# Mutating a helical minibinder against a TolC family protein

The target was a TolC family protein from Flavobacteriales, possibly a single domain of it. Its binding site ran along a mostly helical surface, with hydrophobic patches on either side of a polar stretch. The binder had 87 residues and met this site with two helices.

Target sequence: MYDQVPVQLKSANDAYIQRSVLYKNGLTDLVDLSQAIYALVRAETDRDIAISNVWNALLLKAAALGDFTVFENEL

Starting binder: DLAELLARKYRSVIREIIRLDRELRAGSGNPAAIRAEIAALVREAQRINQLYQRYIRQSRPERPEDLLDEAINGDGGSRRRRRRRRR

Predicted complex (target, then binder):
């Protein structure tokens, strides 16, 4: 699970690029390109949510420990 | 972009928590008051995070259109304005 989000985003981005090239050359249609577009948007959203969850988990851990030094090099 | 604004605000709240934590460790001020302020900022950061995730899940209505425009009008990785008239 932990590593699946980056793989999904890379795959979706590669598919978007491939379908864009095919579409520009008349080798696929708008439905196919649209599917790749929405898959990429979903993968980007999942990545952003996962990053947000990591930050919030670190914050809650720091609050529970009473020690926020973990963030001193992050900013 | 609202997502970027919320991410910046989240980081700003974290910076303030770090500043207060340093004051607490240095023995400055009233420890109970500083801990209360940190707790309030932790709650604020959590609210910002929740709002960010809600926004991200509901809406980036421009993102599909941007990607479609790039696919139709882009020049193989060019941004929409990059260099379309150079010759």
């Amino acid at each position: 699970m932990y590593d699946q989000v980056p793989v999904q985003l890379k795959s979706a981005n590669d598919a978007y690029i491939q379908r864009s090239v095919l579409y520009k050359n008349g080798l696929t249609d708008l439905v196919d390109l649209s599917q790749a577009i929405y898959a990429l948007v979903r993968a980007e959203t999942d990545r952003d949510i996962a990053i947000s969850n990591v930050w919030n988990a670190l914050l809650l851990k720091a609050a529970a420990l009473g020690d926020f030094t973990v963030f001193e090099n992050e900013l | 972009d609202l997502a970027e604004l919320l991410a910046r605000k989240y980081r700003s709240v974290i910076r303030e928590i770090i500043r207060l934590d340093r004051e607490l460790r240095a023995g400055s001020g009233n420890p109970a008051a500083i801990r209360a302020e940190i707790a309030a900022l932790v709650r604020e950061a959590q609210r910002i995070n929740q709002l960010y995730q809600r926004y991200i899940r509901q809406s980036r209505p421009e993102r599909p259109e941007d990607l479609l425009d790039e696919a139709i009008n882009g020049d193989g990785g060019s941004r929409r304005r990059r260099r379309r008239r150079r010759r």

All structures and outcomes here were computed, so every effect on binding is a prediction rather than a measurement. Each trial was built on and compared with the best design so far, called the working design, and mutations were carried forward only where stated.

## Trial 1: Asn49→Arg/Arg60→Ile

In the binder's second helix, Asn49 hydrogen-bonded to target Ser52 and lay against Asn56, while Arg60 formed a salt bridge with target Asp48. With arginine and isoleucine in their places, predicted binding was far weaker. No reliable binding geometry emerged. Disrupting two polar contacts was a plausible cause, but their contributions could not be separated.

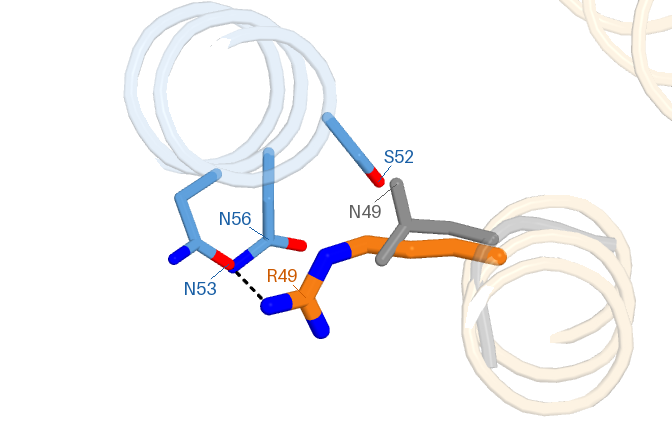
Asn49→Arg near target Ser52, Asn53 and Asn56, with the old side chain gray, the new one orange and target residues blue. In every panel, a dashed line is a polar contact in that particular model; the discussion ignores those that don't recur across predictions.

## Trial 2: Ile56→Tyr/Ala71→Ile

Both mutations enlarged second-helix residues: Ile56 touched target Thr45 and Ile49, and Ala71 touched target Tyr16, Ser20 and Leu33. Computed binding went down. Tyr56 hydrogen-bonded to target Asp48 but left Ile49, and Ile71 added target Tyr23 and Lys24. Binder Leu67 lost its backbone hydrogen bond to Tyr16, suggesting that the added bulk disturbed the helix's fit.

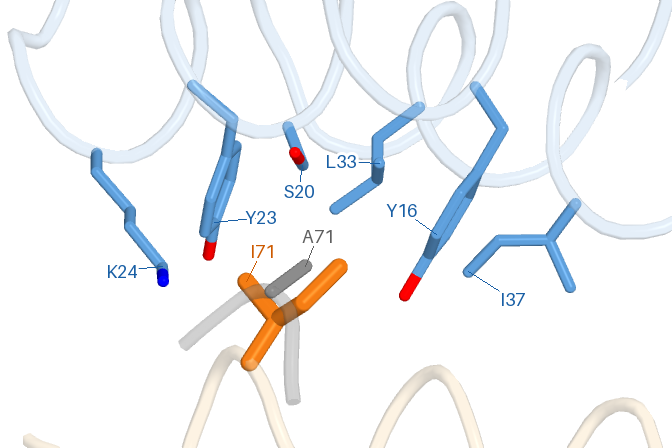
Ala71→Ile among target Tyr16, Ser20, Tyr23, Lys24 and Leu33.

## Trial 3: Arg25→Lys/Ala71→Val

Arg25, in the binder's first helix, only grazed target Thr69, while Ala71 faced the target's Tyr16 patch. The pair was predicted to be neutral. Lys25 bonded to the target's Gly66 backbone and Asp67, and Val71 reached target Lys24. Binder Ile14 lost contact with target Leu59, perhaps offsetting these gains.

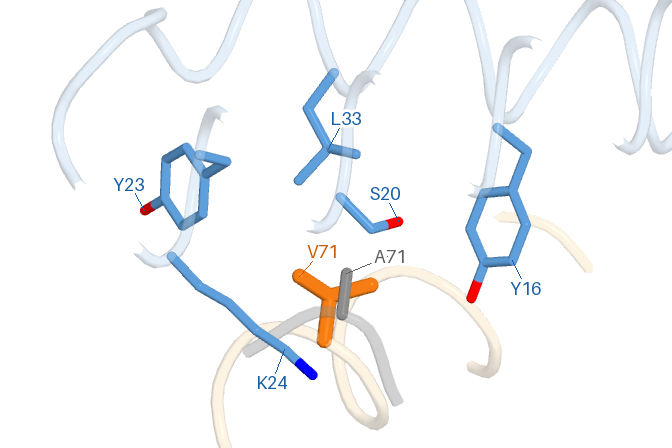
Ala71→Val beside target Tyr16, Ser20, Lys24 and Leu33.

## Trial 4: Arg25→Trp/Leu67→Trp

Tryptophan replaced both the peripheral Arg25 and second-helix Leu67, which nestled against target Tyr16, Ile37 and Leu40. Predicted affinity decreased. Trp25 hardly reached the target, Trp67 lay on target Ile37 and Val41, and binder Arg63 lost its salt bridge to target Glu44. The large ring probably fitted poorly where leucine had sat.

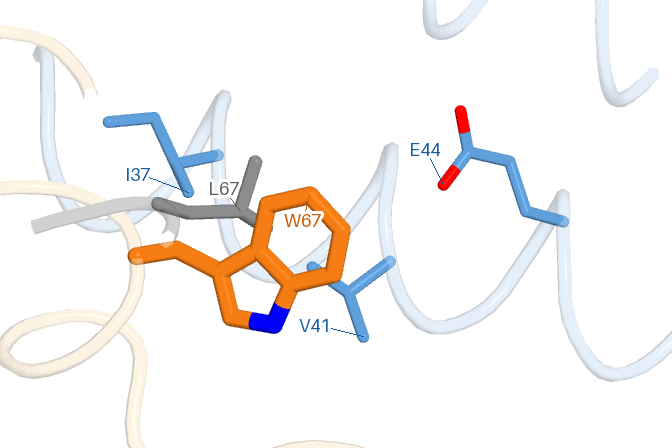
Leu67→Trp near target Ile37, Val41 and Glu44, with the old binder overlaid on the new pose.

## Trial 5: Asp21→Trp

Binder Asp21, in the first helix, touched target Phe68 and sat near the similarly charged Asp67. Tryptophan was predicted to stabilize the complex and entered the working design. It hydrogen-bonded to the target's Gly66 backbone and spread over Asp67, Phe68, Thr69 and Glu72. Either broader packing or relief of charge repulsion could have explained the gain.

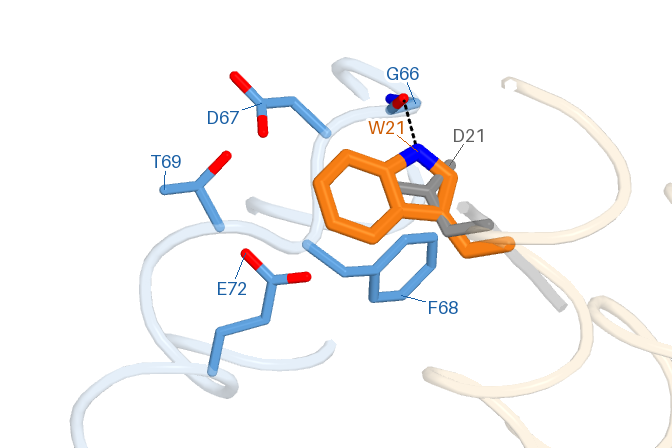
Asp21→Trp with target Gly66, Asp67, Phe68, Thr69 and Glu72.

## Trial 6: Arg11→Phe

Earlier in the first helix, Arg11 rested against target Leu75. Phenylalanine left computed binding essentially unchanged. Its ring kept that contact and added target Trp55, so extra hydrophobic contact here appeared to offer little.

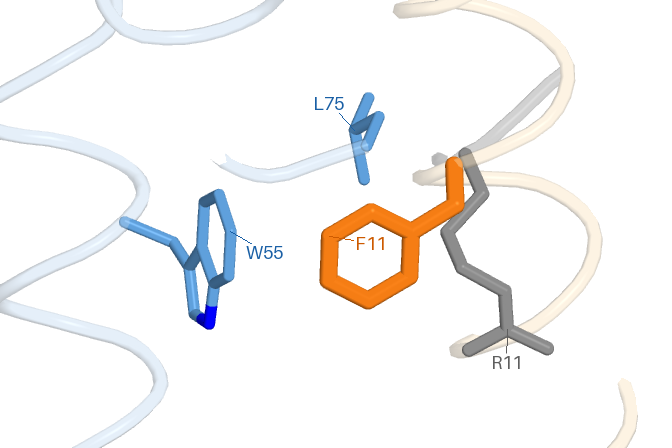
Arg11→Phe beside target Trp55 and Leu75.

## Trial 7: Glu70→Asp

Glu70, in the binder's second helix, merely brushed target Tyr16 and Lys24. Shortening it was predicted to be neutral. Aspartate kept the same charge and marginal role, although the backbone of binder Gly74 gained a hydrogen bond to Lys24.

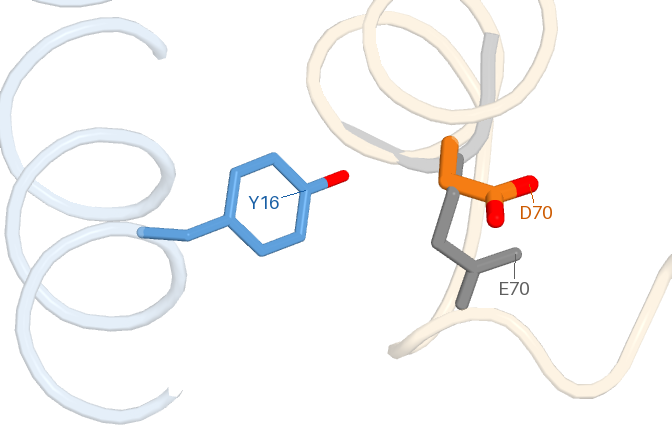
Glu70→Asp near target Tyr16.

## Trial 8: Arg22→Lys

First-helix Arg22 formed a salt bridge with target Glu72. Predicted affinity was about the same with lysine, which still touched Glu72 but no longer formed the bridge. This ion pair probably contributed little, as is common where water competes for charged groups.

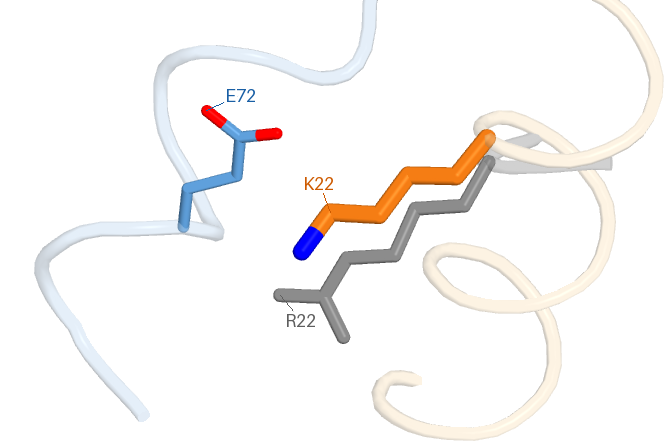
Arg22→Lys beside target Glu72.

## Trial 9: Ala45→Trp

The small Ala45 of the second helix made only glancing contact with target Leu59. Tryptophan was predicted to be strongly deleterious. It contacted target Trp55, Asn56 and Leu59, but binder Tyr10 lost its packing against Trp55. The ring likely crowded a closely fitted part of the interface.

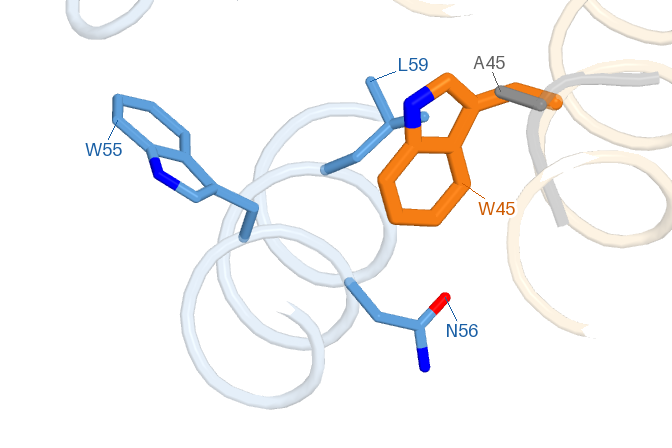
Ala45→Trp among target Trp55, Asn56 and Leu59.

## Trial 10: Tyr52→Phe/Leu67→Phe

On the second helix, Tyr52 touched target Ser52, and Leu67 lay against target Tyr16, Ile37 and Leu40. Making both phenylalanine weakened predicted binding. The binder shifted, with Phe52 adding target Asp48 and Phe67 settling on target Ile37, Tyr38 and Val41. Like Trp67, Phe67 lost Tyr16, suggesting that aromatic rings suited this position poorly, although neither was tested alone.

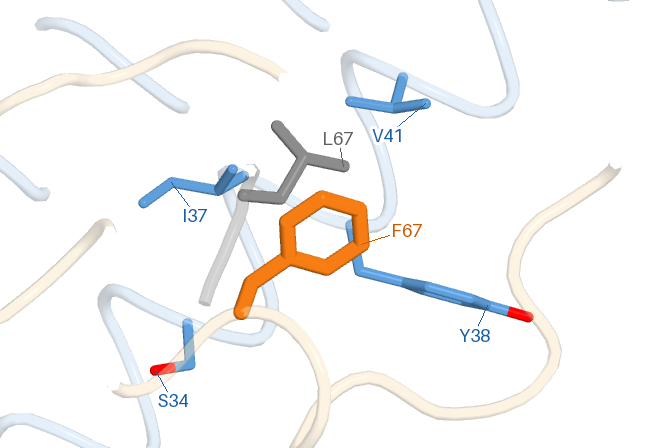
Leu67→Phe near target Ile37, Tyr38 and Val41, with the old binder overlaid on the new pose.

## Trial 11: Ile17→Met/Ile56→Asp

First-helix Ile17 contacted target Phe68, while binder Ile56 covered target Thr45, Asp48 and Ile49. Computed binding went down sharply. Met17 moved to target Leu59, and Asp56 retained only Asp48. Pressing two carboxylates together while giving up hydrophobic packing was the likely problem, though methionine may have contributed.

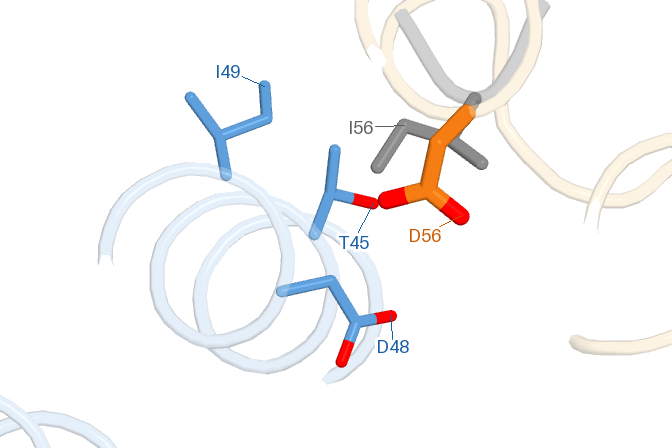
Ile56→Asp with target Thr45, Asp48 and Ile49.

## Trial 12: Asn49→Gln/Gly74→Pro

Binder Asn49 hydrogen-bonded to target Ser52, and Gly74, in the following loop, skimmed target Lys24. Predicted binding held steady after both were replaced. Gln49 preserved the bond and the contact with target Asn56, whereas Pro74 made no lasting contact. The longer amide apparently did the same job.

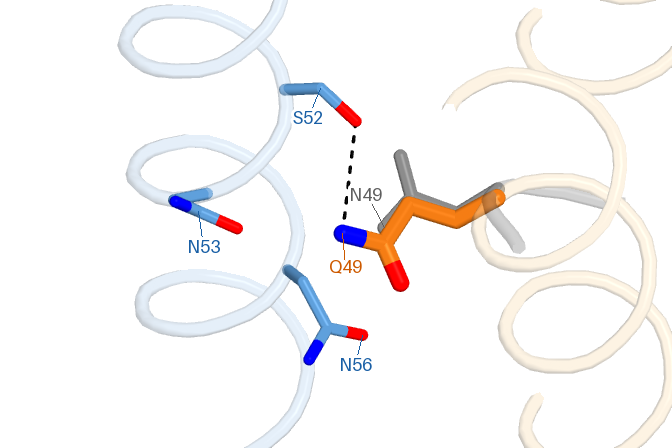
Asn49→Gln near target Ser52, Asn53 and Asn56.

## Trial 13: Ile56→Leu/Pro64→Ser

Binder Ile56 lay over target Thr45, Asp48 and Ile49, and Pro64, further along the helix, touched target Tyr38 and Val41. Predicted affinity increased, and both mutations joined the working design. Leu56 kept Thr45 and Asp48, Ser64 kept Tyr38, and binder Arg60 moved from Asp48 toward Val41. These contacts did not readily explain the gain. Leucine favors helices more than isoleucine does, and removing proline may have eased backbone strain.

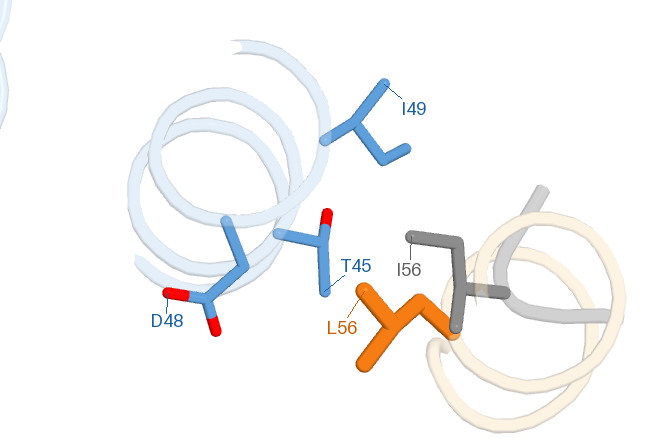
Ile56→Leu with target Thr45, Asp48 and Ile49.

## Trial 14: Arg63→Asn/Ala71→Val

Second-helix Arg63 touched target Val41 and paired with Glu44, while binder Ala71 now contacted only target Leu33. The mutations were predicted to destabilize the complex. Val71 added target Tyr16, Ser20 and Lys24, but Asn63 lost the salt bridge and scarcely reached Val41. Since valine had been tolerated in trial 3, shortening Arg63 was the likelier cause.

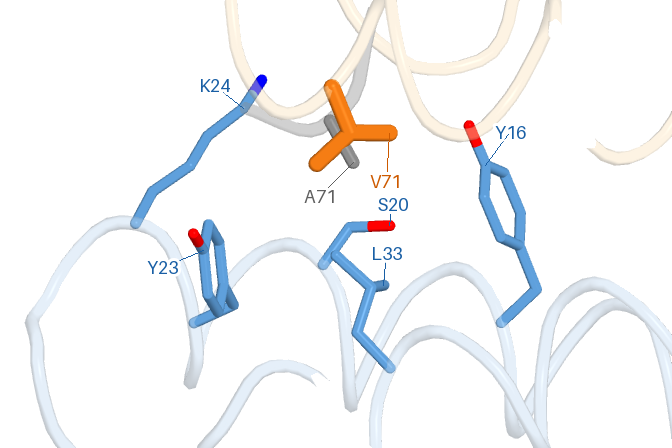
Ala71→Val among target Tyr16, Ser20, Lys24 and Leu33.

## Trial 15: Ala71→Trp

Binder Ala71, beside target Leu33, was next mutated alone. Computed binding hardly moved. Trp71 hydrogen-bonded to target Tyr16 and added Ser20 and Tyr23, but binder Leu56 and Arg60 lost interactions with target Thr45. Gains at the helix's end may have been canceled nearer its middle.

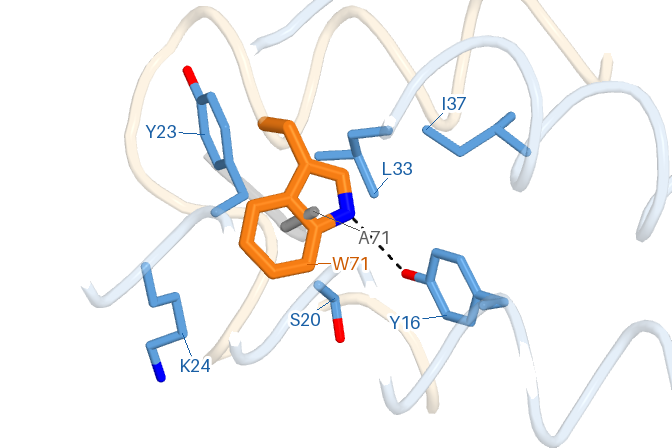
Ala71→Trp among target Tyr16, Ser20, Tyr23 and Leu33.

## Trial 16: Gln53→Asn/Ala71→Val

Second-helix Gln53 touched target Ile49 and hydrogen-bonded to target Ser52 and Asn53, while Ala71 rested on target Leu33. This pair was predicted to be beneficial and was carried forward. The new asparagine kept Ile49 and the bond to target Asn53, and Val71 added target Tyr16. Binder Tyr10 and Asn49 gained hydrogen bonds to target Asn56 and Asn53, respectively. The shorter amide may have let the helices settle closer, but neither mutation was isolated.

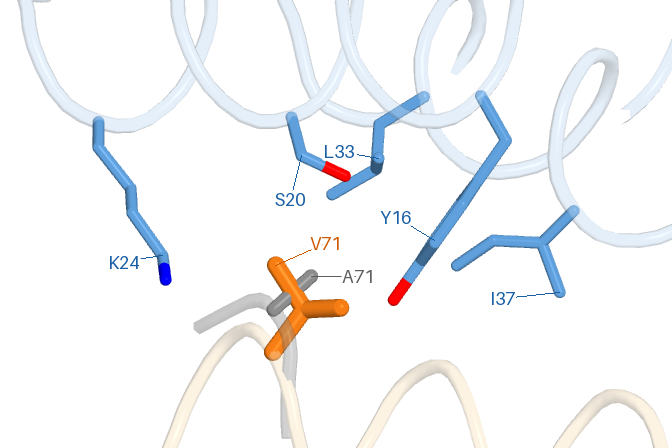
Ala71→Val near target Tyr16, Ser20, Leu33 and Ile37.

## Trial 17: Arg11→Lys/Ile17→Leu

In the first helix, Arg11 now only grazed target Leu75, and Ile17 leaned on target Phe68. Predicted affinity stayed about level. Lys11 had no persistent contact, while Leu17 maintained the packing against Phe68, which apparently accepted either branched side chain.

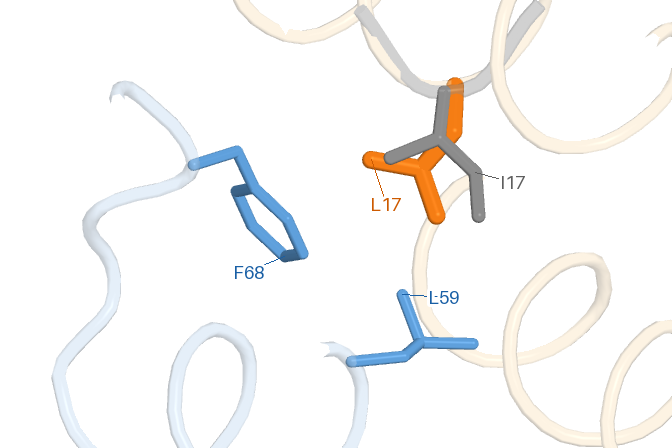
Ile17→Leu beside target Leu59 and Phe68.

## Trial 18: Trp21→Ser

Binder Trp21 bonded to the target's Gly66 backbone and covered Asp67, Phe68, Thr69 and Glu72. The much smaller serine was predicted to be neutral, so tryptophan stayed. Ser21 touched only Phe68, implying that the gain in trial 5 owed more to removing a negative charge than to adding a ring.

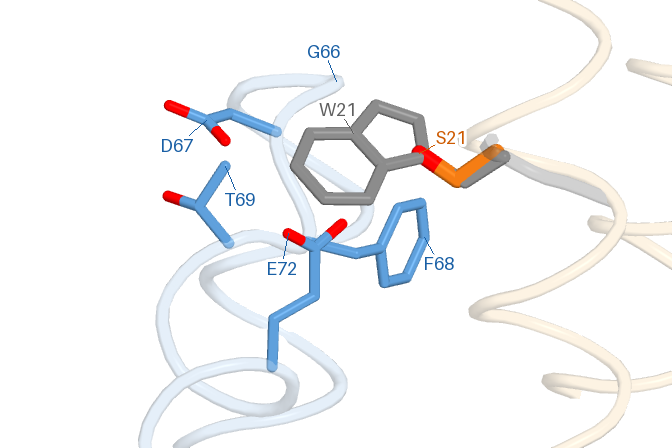
Trp21→Ser with target Gly66, Asp67, Phe68, Thr69 and Glu72.

## The final design: Asp21→Trp/Gln53→Asn/Ile56→Leu/Pro64→Ser/Ala71→Val

The best design came from trial 16, and its predicted binding was far stronger than that of the starting binder.

Final binder: DLAELLARKYRSVIREIIRLWRELRAGSGNPAAIRAEIAALVREAQRINQLYNRYLRQSRPERSEDLLDEVINGDGGSRRRRRRRRR

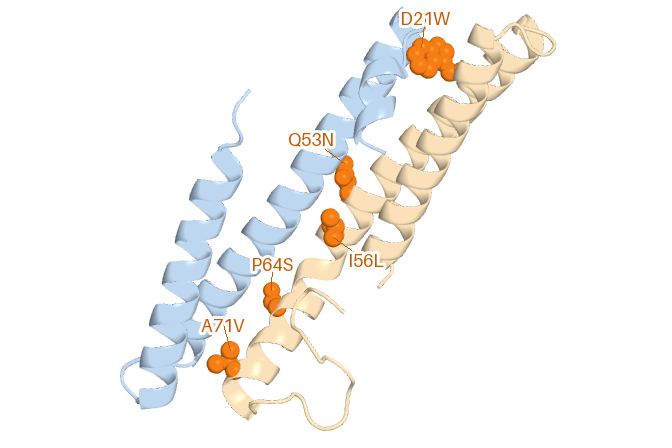
The final complex, with the target pale blue, the binder pale orange and side chains that differ from the start as orange spheres.

## What the target wants from a binder

The predictions favored hydrophobic packing at both ends of the site. Binder Ile14, Ile17, Ile18, Ile38 and Val42 covered the target patch around Leu59, Phe68 and Phe71. At the other end, binder Leu67, Leu68, Val71 and Ile72 covered the patch around target Tyr16, Leu30, Leu33 and Ile37.

Between them, the models favored amides at binder positions 49 and 53, facing target Ser52 and Asn53, with binder Tyr10 bonding to target Asn56. They also favored a small residue at binder position 45, leucine at 56 together with serine at 64, and retention of the arginines at 60 and 63, although most of these preferences rested on paired mutations.

The features to avoid were acidic side chains at binder positions 21 and 56, which faced target Asp67 and Asp48, bulk at position 45, and probably aromatic rings at 67. Larger side chains often added contacts without strengthening predicted binding, so compatible charge and an undisturbed fit appeared to matter more than size.